The target is a cupin from Gammaproteobacteria.

Target sequence: MSIFHPERLPDLELVGYLHRWCVIPRSRGKNQYLHHILSGDEPVFHDHPWDFRSLILSGGYTEMTPEGPVERNPGDVYDKTATDLHYIATVKPDTWTMIFTGPTIRDWGFQIDGQWIAHEAYENRPLTAITRNGYDHDSM

Starting nanobody, numbered sequentially along the chain: QVQLVESGGALVQPGGSLRLSCAASGFTLSFSFVRWYRQAPGKEREWVAGMNNILSKPSYEDSVKGRFTISRDDARNTVYLQMNSLKPEDTAVYYCNVVTEDDYWGQGTQVTVSS

Backbone model:
Amino acid sequence: MSIFHPERLPDLELVGYLHRWCVIPRSRGKNQYLHHILSGDEPVFHDHPWDFRSLILSGGYTEMTPEGPVERNPGDVYDKTATDLHYIATVKPDTWTMIFTGPTIRDWGFQIDGQWIAHEAYENRPLTAITRNGYDHDSM
Amino acid sequence: QVQLVESGGALVQPGGSLRLSCAASGFTLSFSFVRWYRQAPGKEREWVAGMNNILSKPSYEDSVKGRFTISRDDARNTVYLQMNSLKPEDTAVYYCNVVTEDDYWGQGTQVTVSS
Repeated sequence: MSIFHPERLPDLELVGYLHRWCVIPRSRGKNQYLHHILSGDEPVFHDHPWDFRSLILSGGYTEMTPEGPVERNPGDVYDKTATDLHYIATVKPDTWTMIFTGPTIRDWGFQIDGQWIAHEAYENRPLTAITRNGYDHDSM
Repeated sequence: QVQLVESGGALVQPGGSLRLSCAASGFTLSFSFVRWYRQAPGKEREWVAGMNNILSKPSYEDSVKGRFTISRDDARNTVYLQMNSLKPEDTAVYYCNVVTEDDYWGQGTQVTVSS
């Protein structure tokens, strides 16, 4: 089985956590992201600034939702609206996904004890970010 | 306009070969799942083969493994199903399904294997 190697370095590298390639030029409209997922999210429910569809390409993970855990396996496809809550827990080795997003329609944040807190106001552990090709990590 | 068009279906003798094509326009196949299904008269539609285009990873239903090969041509935005050693039980309408930001289906192409 061939190991997958993109020809270029990721546009965003959150060290130890997530590598992102922008398949089309990044915008506040629709986006297409290739992700290499190395570890799970903060174990706190969060939402997103856009609707999205995820294609699980290899590896897989446990998705935690308010309705319970869901196992996501290679070949799976799922859709979320921007306000759907989840987080990714257990991530298998060699996990790759493709994300198709809708336009940015809101700010996003974390749901803690029944209260929504904007991501800017929620402090989690620091992550080293490496950006390339003009990627602006501070924009959504 | 987004379109997905199958072609290449024909009447062939048992033991013969055909190559089906699934051509996409209005969207890119490179970051998609592509699947081939078939439906014989009076039967349910069944999965035959699939390709994770991103990882170039094919998969096959047991009864076609070793006889059918899925492949792609990125320049033409087209996926192929090479069908060798065809048998009468391969007779069906073959459908291409593509999953990207949305789900796409073609209208199908008829394959008939008979002597």

All structures and outcomes here are computed by predicting the complex and assessing its interface, and none is measured.

## Positions 54 and 102

What happens with I to F at nanobody position 54 and D to E at position 102? I54, in CDR2, rests against target F4 and L57, while D102, in CDR3, only grazes target R53.

The candidate is predicted to bind far better and becomes the incumbent. F54 keeps the old contacts and adds target S58 and W96, and the binder's F31 gains target L34. E102 remains peripheral. The larger ring probably fills a hydrophobic patch more completely, though the mutations are not tested separately.

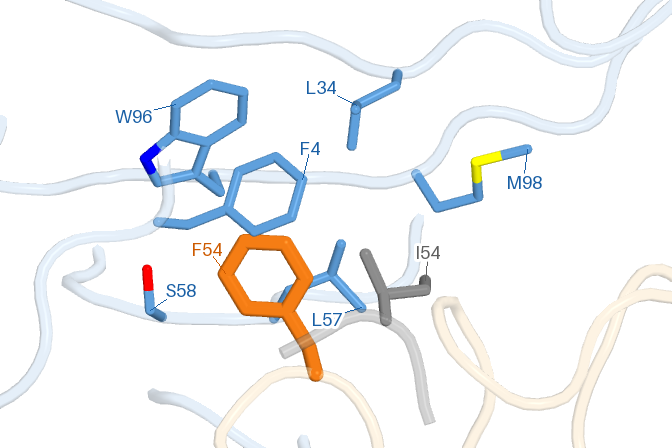
I to F at position 54 is shown near target F4, L57, S58 and W96, with the old side chain gray, the new one orange and the target blue. The close-ups each come from a single predicted structure, whose polar contacts are dashed; the text goes by what most predictions agree on, which may be fewer bonds.

## Positions 32 and 33

How does CDR1 take S to R at position 32 and F to W at position 33? S32 brushes target L55, and F33 lies across target L55, L57, G75 and V77.

Predicted binding is far worse, so the incumbent stays. No reliable bound arrangement emerges, leaving no contacts to read. Either larger side chain might crowd the target's strands.

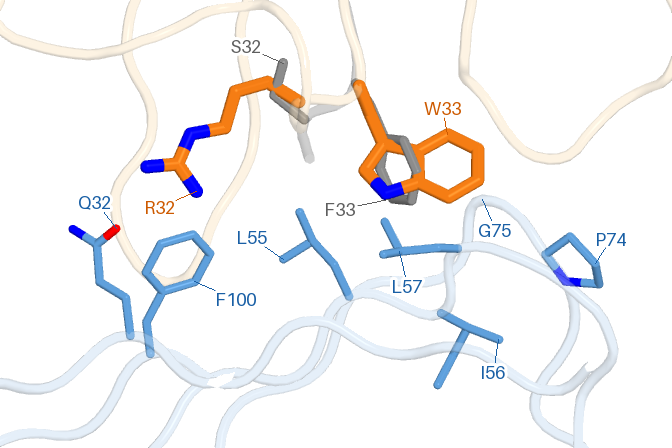
S to R at position 32 and F to W at position 33 are overlaid on the incumbent's pose near target L55, L57 and G75.

## Positions 33 and 52

What about F to M at position 33 with N to L at position 52? F33 covers the patch just described, and N52, in CDR2, hydrogen bonds to the backbone of target L57.

This pair is predicted to bind far worse and is dropped. M33 holds only target L55 and G75, and L52 cannot form the hydrogen bond. The binder's F31 also loses target F4, and its F54 loses target L57 and S58. Removing both a flat ring and a polar anchor seems to loosen the surrounding interface.

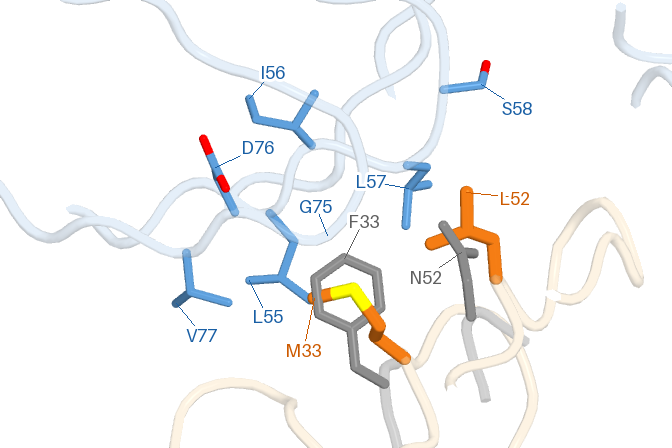
F to M at position 33 and N to L at position 52 appear beside target L55, L57 and G75.

## Positions 58 and 100

What follows from P to K at position 58 and T to Y at position 100? The binder's P58 has no lasting target contact, and T100, in CDR3, makes a backbone hydrogen bond to target R53.

The candidate is predicted to bind better, and both mutations carry forward. Y100 keeps that bond, adds one to target Q32, and leans on target M98 and F100. K58 stays out of contact. Elsewhere, the binder's F31 gains target L57 and its F33 loses target V77. Tyrosine is the likelier contributor, offering a ring to the nonpolar residues and a hydroxyl to the polar one.

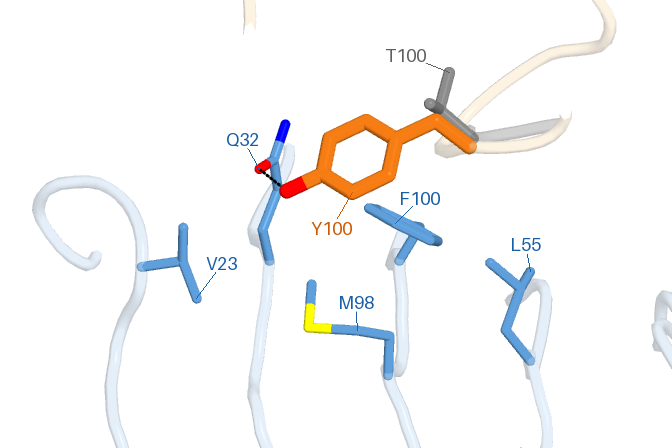
T to Y at position 100 is shown with target Q32, M98 and F100.

## Positions 54 and 55

What do F to Y at position 54 and L to Y at position 55 do? F54 sits against target F4, L57, S58 and W96, and the binder's L55 touches target S58.

The prediction is for far worse binding, and the incumbent stands. The complex cannot be modelled with confidence. A buried hydroxyl at 54 or extra bulk at 55 could be responsible.

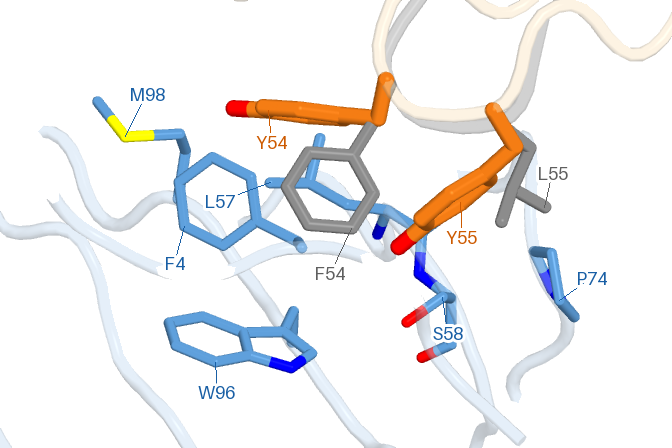
F to Y at position 54 and L to Y at position 55 are overlaid on the incumbent's pose near target F4, L57, S58 and W96.

## Positions 52 and 54

How does the design fare with N to S at position 52 and F to W at position 54? N52 bonds to the target L57 backbone, and F54 occupies the patch by target F4 and W96.

It is predicted to bind far worse, and neither mutation is kept. Again there is no dependable pose. Serine may be too short for the bond, or tryptophan too large for the patch.

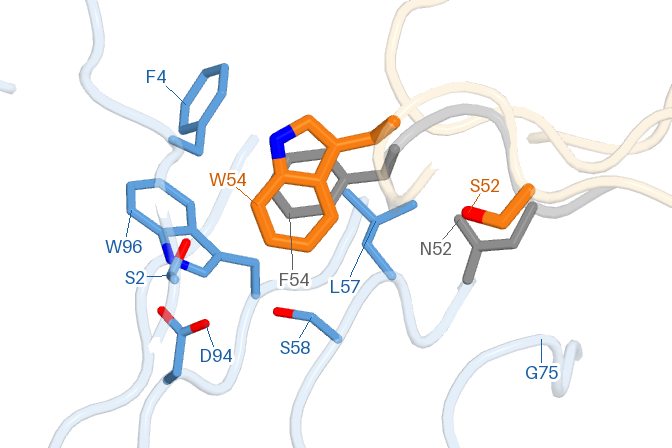
N to S at position 52 and F to W at position 54 are overlaid on the incumbent's pose near target F4, L57 and W96.

## Positions 100 and 102

What comes of Y to L at position 100 and E to K at position 102? Y100 engages target Q32, R53, M98 and F100, while E102 skims target R53.

Far worse binding is predicted, leaving the incumbent in place. L100 retains target R53 and F100 but loses Q32 and M98, and the binder's F31 loses target L57. Leucine lacks tyrosine's reach and hydroxyl, which may explain the drop. K102 hardly meets target R53, but their like charges could also repel.

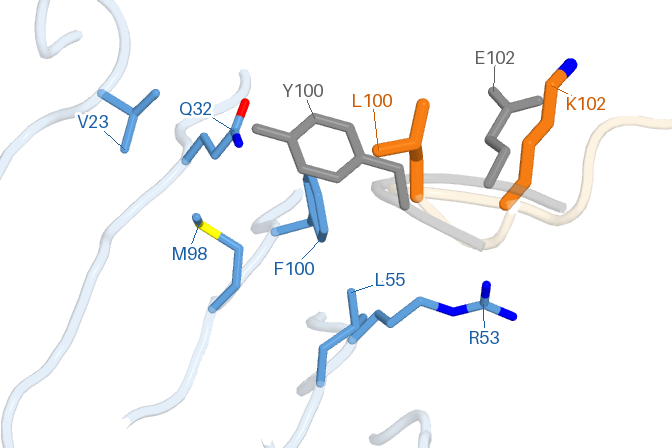
Y to L at position 100 and E to K at position 102 appear with target Q32, R53, M98 and F100.

## Positions 99 and 102

What is the effect of V to I at position 99 and E to Q at position 102? V99, in CDR3, contacts target L55 and V77, and E102 lies at the edge of target R53.

Predicted binding is about the same, so the incumbent remains. I99 keeps target V77 but not L55, Q102 stays marginal, and the binder's Y100 adds packing against target Q32. A similar branched side chain seems acceptable at 99, and the negative charge at 102 appears dispensable.

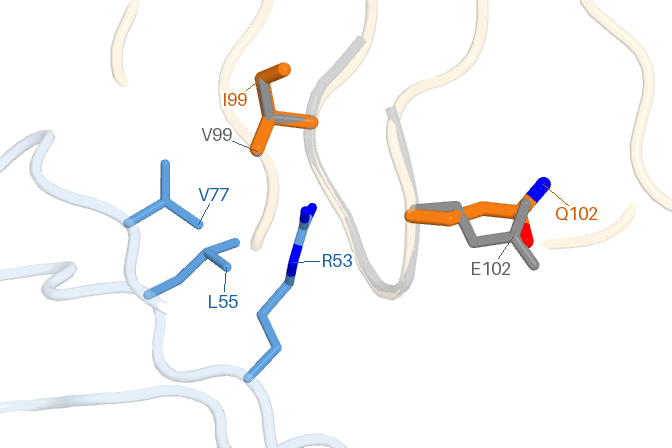
V to I at position 99 and E to Q at position 102 are shown near target R53, L55 and V77.

## Positions 33 and 103

What happens with F to Y at position 33 and D to E at position 103? F33 rests on target L55, L57 and G75, and D103, in CDR3, forms a salt bridge with target R53.

The candidate is predicted to bind far worse and is set aside. Y33 gains hydrogen bonds to the backbone of target I56, L57 and G75, but stops packing against L57. E103 loses the salt bridge, and the binder's Y100 loses its own bond to target R53. The new bonds apparently cannot make up for these losses. Even mutations that look conservative can disturb a close fit.

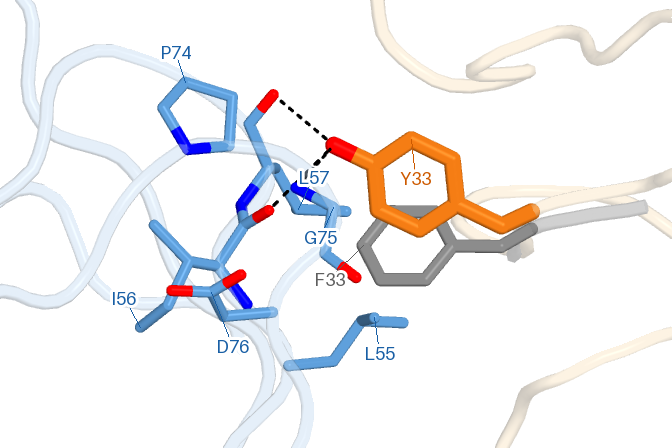
F to Y at position 33 appears beside target L55, I56, L57 and G75.

## Positions 101 and 102

What about E to D at both positions 101 and 102? E101 lies against target F100, and E102 grazes target R53.

The candidate is predicted to bind about as well as the incumbent, which stays. The shorter acids keep the same contacts, so length seems unimportant here. Since this restores the original D102, it also points to F54 as the source of the first candidate's gain.

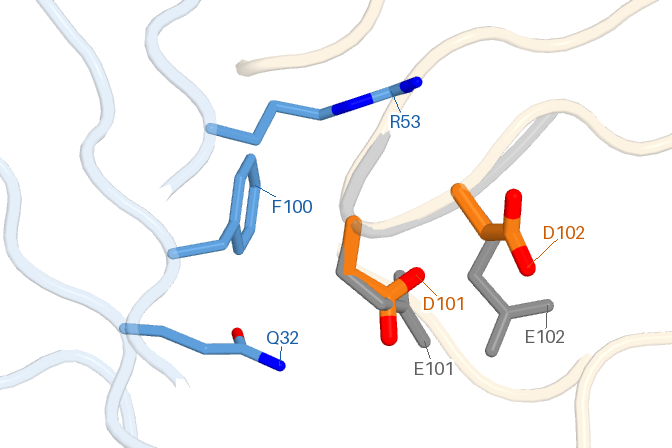
E to D at positions 101 and 102 is shown near target R53 and F100.

## Positions 52 and 55

How does CDR2 respond to N to D at position 52 and L to V at position 55? N52 bonds to the target L57 backbone, and the binder's L55 touches target S58.

Binding is predicted to be far worse, and the pair is discarded. D52 loses the bond, and V55 has no consistent contact. Asparagine can donate a hydrogen bond to a backbone carbonyl, whereas charged aspartate cannot. That difference may matter, as may valine's shorter reach.

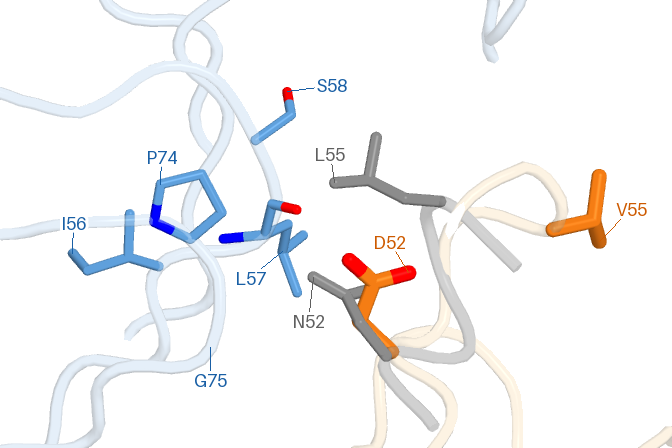
N to D at position 52 and L to V at position 55 appear with target L57 and S58.

## Positions 28 and 53

What do T to S at position 28 and N to M at position 53 do? Neither T28, in CDR1, nor N53, in CDR2, touches the target consistently.

This candidate is predicted to bind better and becomes the incumbent. Neither new residue makes a lasting contact, so the contacts do not explain the gain.

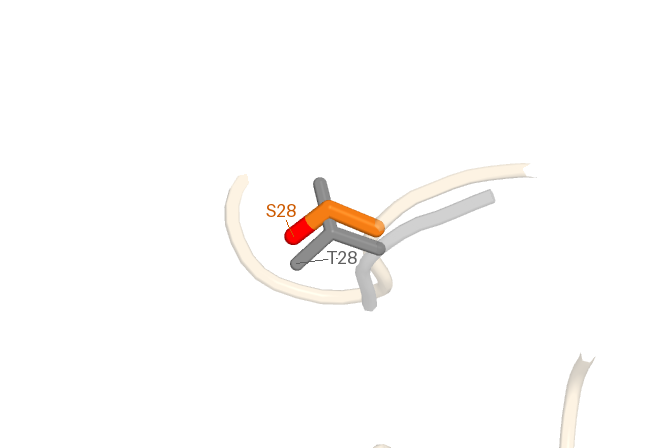
T to S at position 28 is shown with no target residue close enough to draw.

## Positions 100 and 102

What follows from Y to T at position 100 and E to D at position 102? Y100 bonds to target Q32 and R53 and rests on target M98 and F100, while E102 brushes target R53.

These returns to the starting residues are predicted to bind worse and are not kept. T100 retains only the backbone bond to target R53, and D102 stays peripheral. As D102 was tolerated earlier, losing tyrosine is the probable cause.

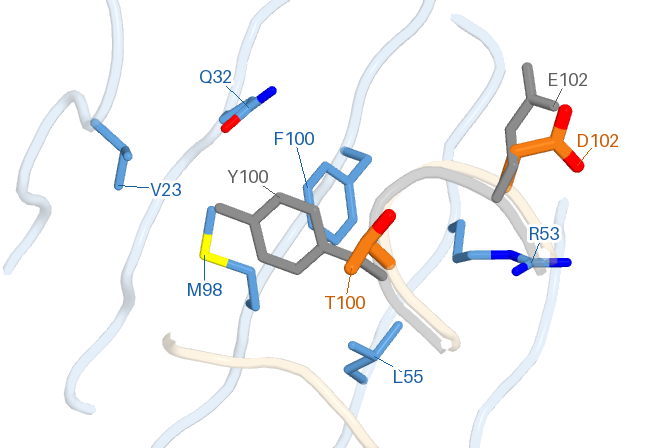
Y to T at position 100 and E to D at position 102 appear with target Q32, R53, M98 and F100.

## Positions 31 and 52

What is the effect of F to I at position 31 and N to E at position 52? F31, in CDR1, lies among target F4, L34, L57 and M98, and N52 bonds to the target L57 backbone.

The incumbent holds, as predicted binding is far worse. I31 picks up target V23 but loses L34 and L57, and E52 touches target L57 without the hydrogen bond. The binder's F33 and F54 also lose some of their partners and find others. A smaller side chain and a missing anchor may together shift the loops.

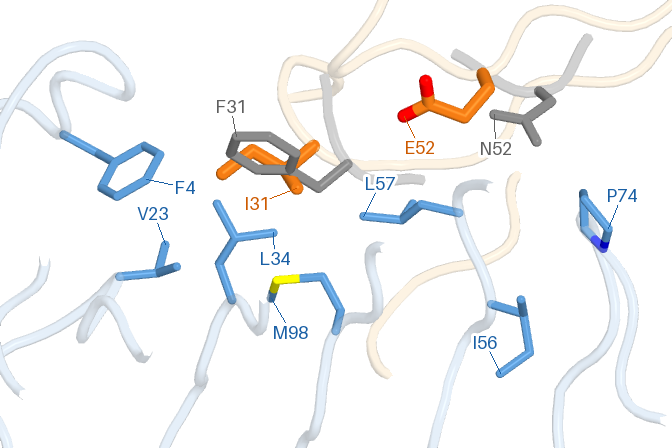
F to I at position 31 and N to E at position 52 are shown with target F4, V23, L34, L57 and M98.

## Positions 54 and 100

What comes of F to H at position 54 and Y to W at position 100? F54 contacts target F4, L57, S58 and W96, and Y100 contacts target Q32, R53, M98 and F100.

The candidate is predicted to bind far worse and is dropped. H54 gains a hydrogen bond to target S58 but loses W96, while W100 loses the bond to target Q32. Being aromatic is apparently not enough: ring size and the placement of polar atoms probably count too.

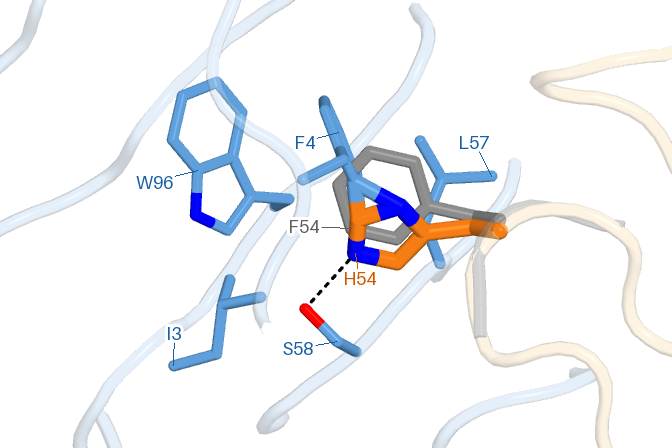
F to H at position 54 appears beside target F4, L57, S58 and W96.

## What the target wants

The best design, predicted to bind far better than the start, carries T to S at position 28, N to M at 53, I to F at 54, P to K at 58, T to Y at 100 and D to E at 102.

Its sequence is: QVQLVESGGALVQPGGSLRLSCAASGFSLSFSFVRWYRQAPGKEREWVAGMNMFLSKKSYEDSVKGRFTISRDDARNTVYLQMNSLKPEDTAVYYCNVVYEEDYWGQGTQVTVSS

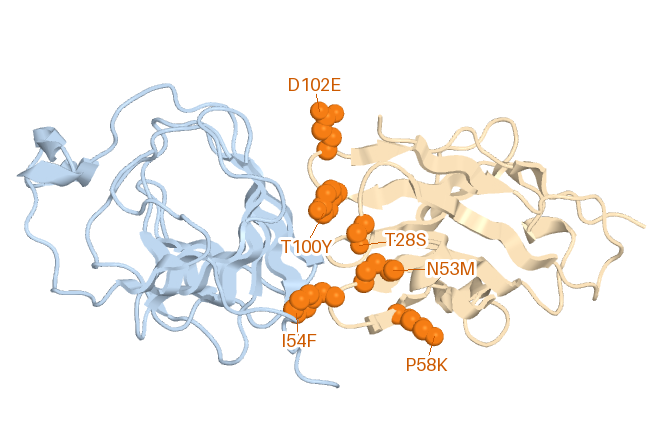
The whole final complex shows the target in pale blue and the binder in pale orange, with side chains that differ from the start as orange spheres.

The predictions favor phenylalanine at binder positions 31, 33 and 54, covering the largely hydrophobic surface around target F4, L34, L55, L57, W96 and M98. They favor asparagine at 52 for its bond to the target L57 backbone, with leucine at 55 beside target S58. In CDR3, they favor a branched nonpolar residue at 99 against target V77, tyrosine at 100 to reach target Q32, M98 and F100, and aspartate at 103 to pair with target R53. Positions 101 and 102 accept either acid, and 102 also accepts glutamine.

Because every candidate pairs two mutations, these preferences are inferences. On that evidence, the predictions argue against replacing N52, changing the size or polarity of the three phenylalanines, giving up Y100, lengthening D103, or placing a positive charge near target R53.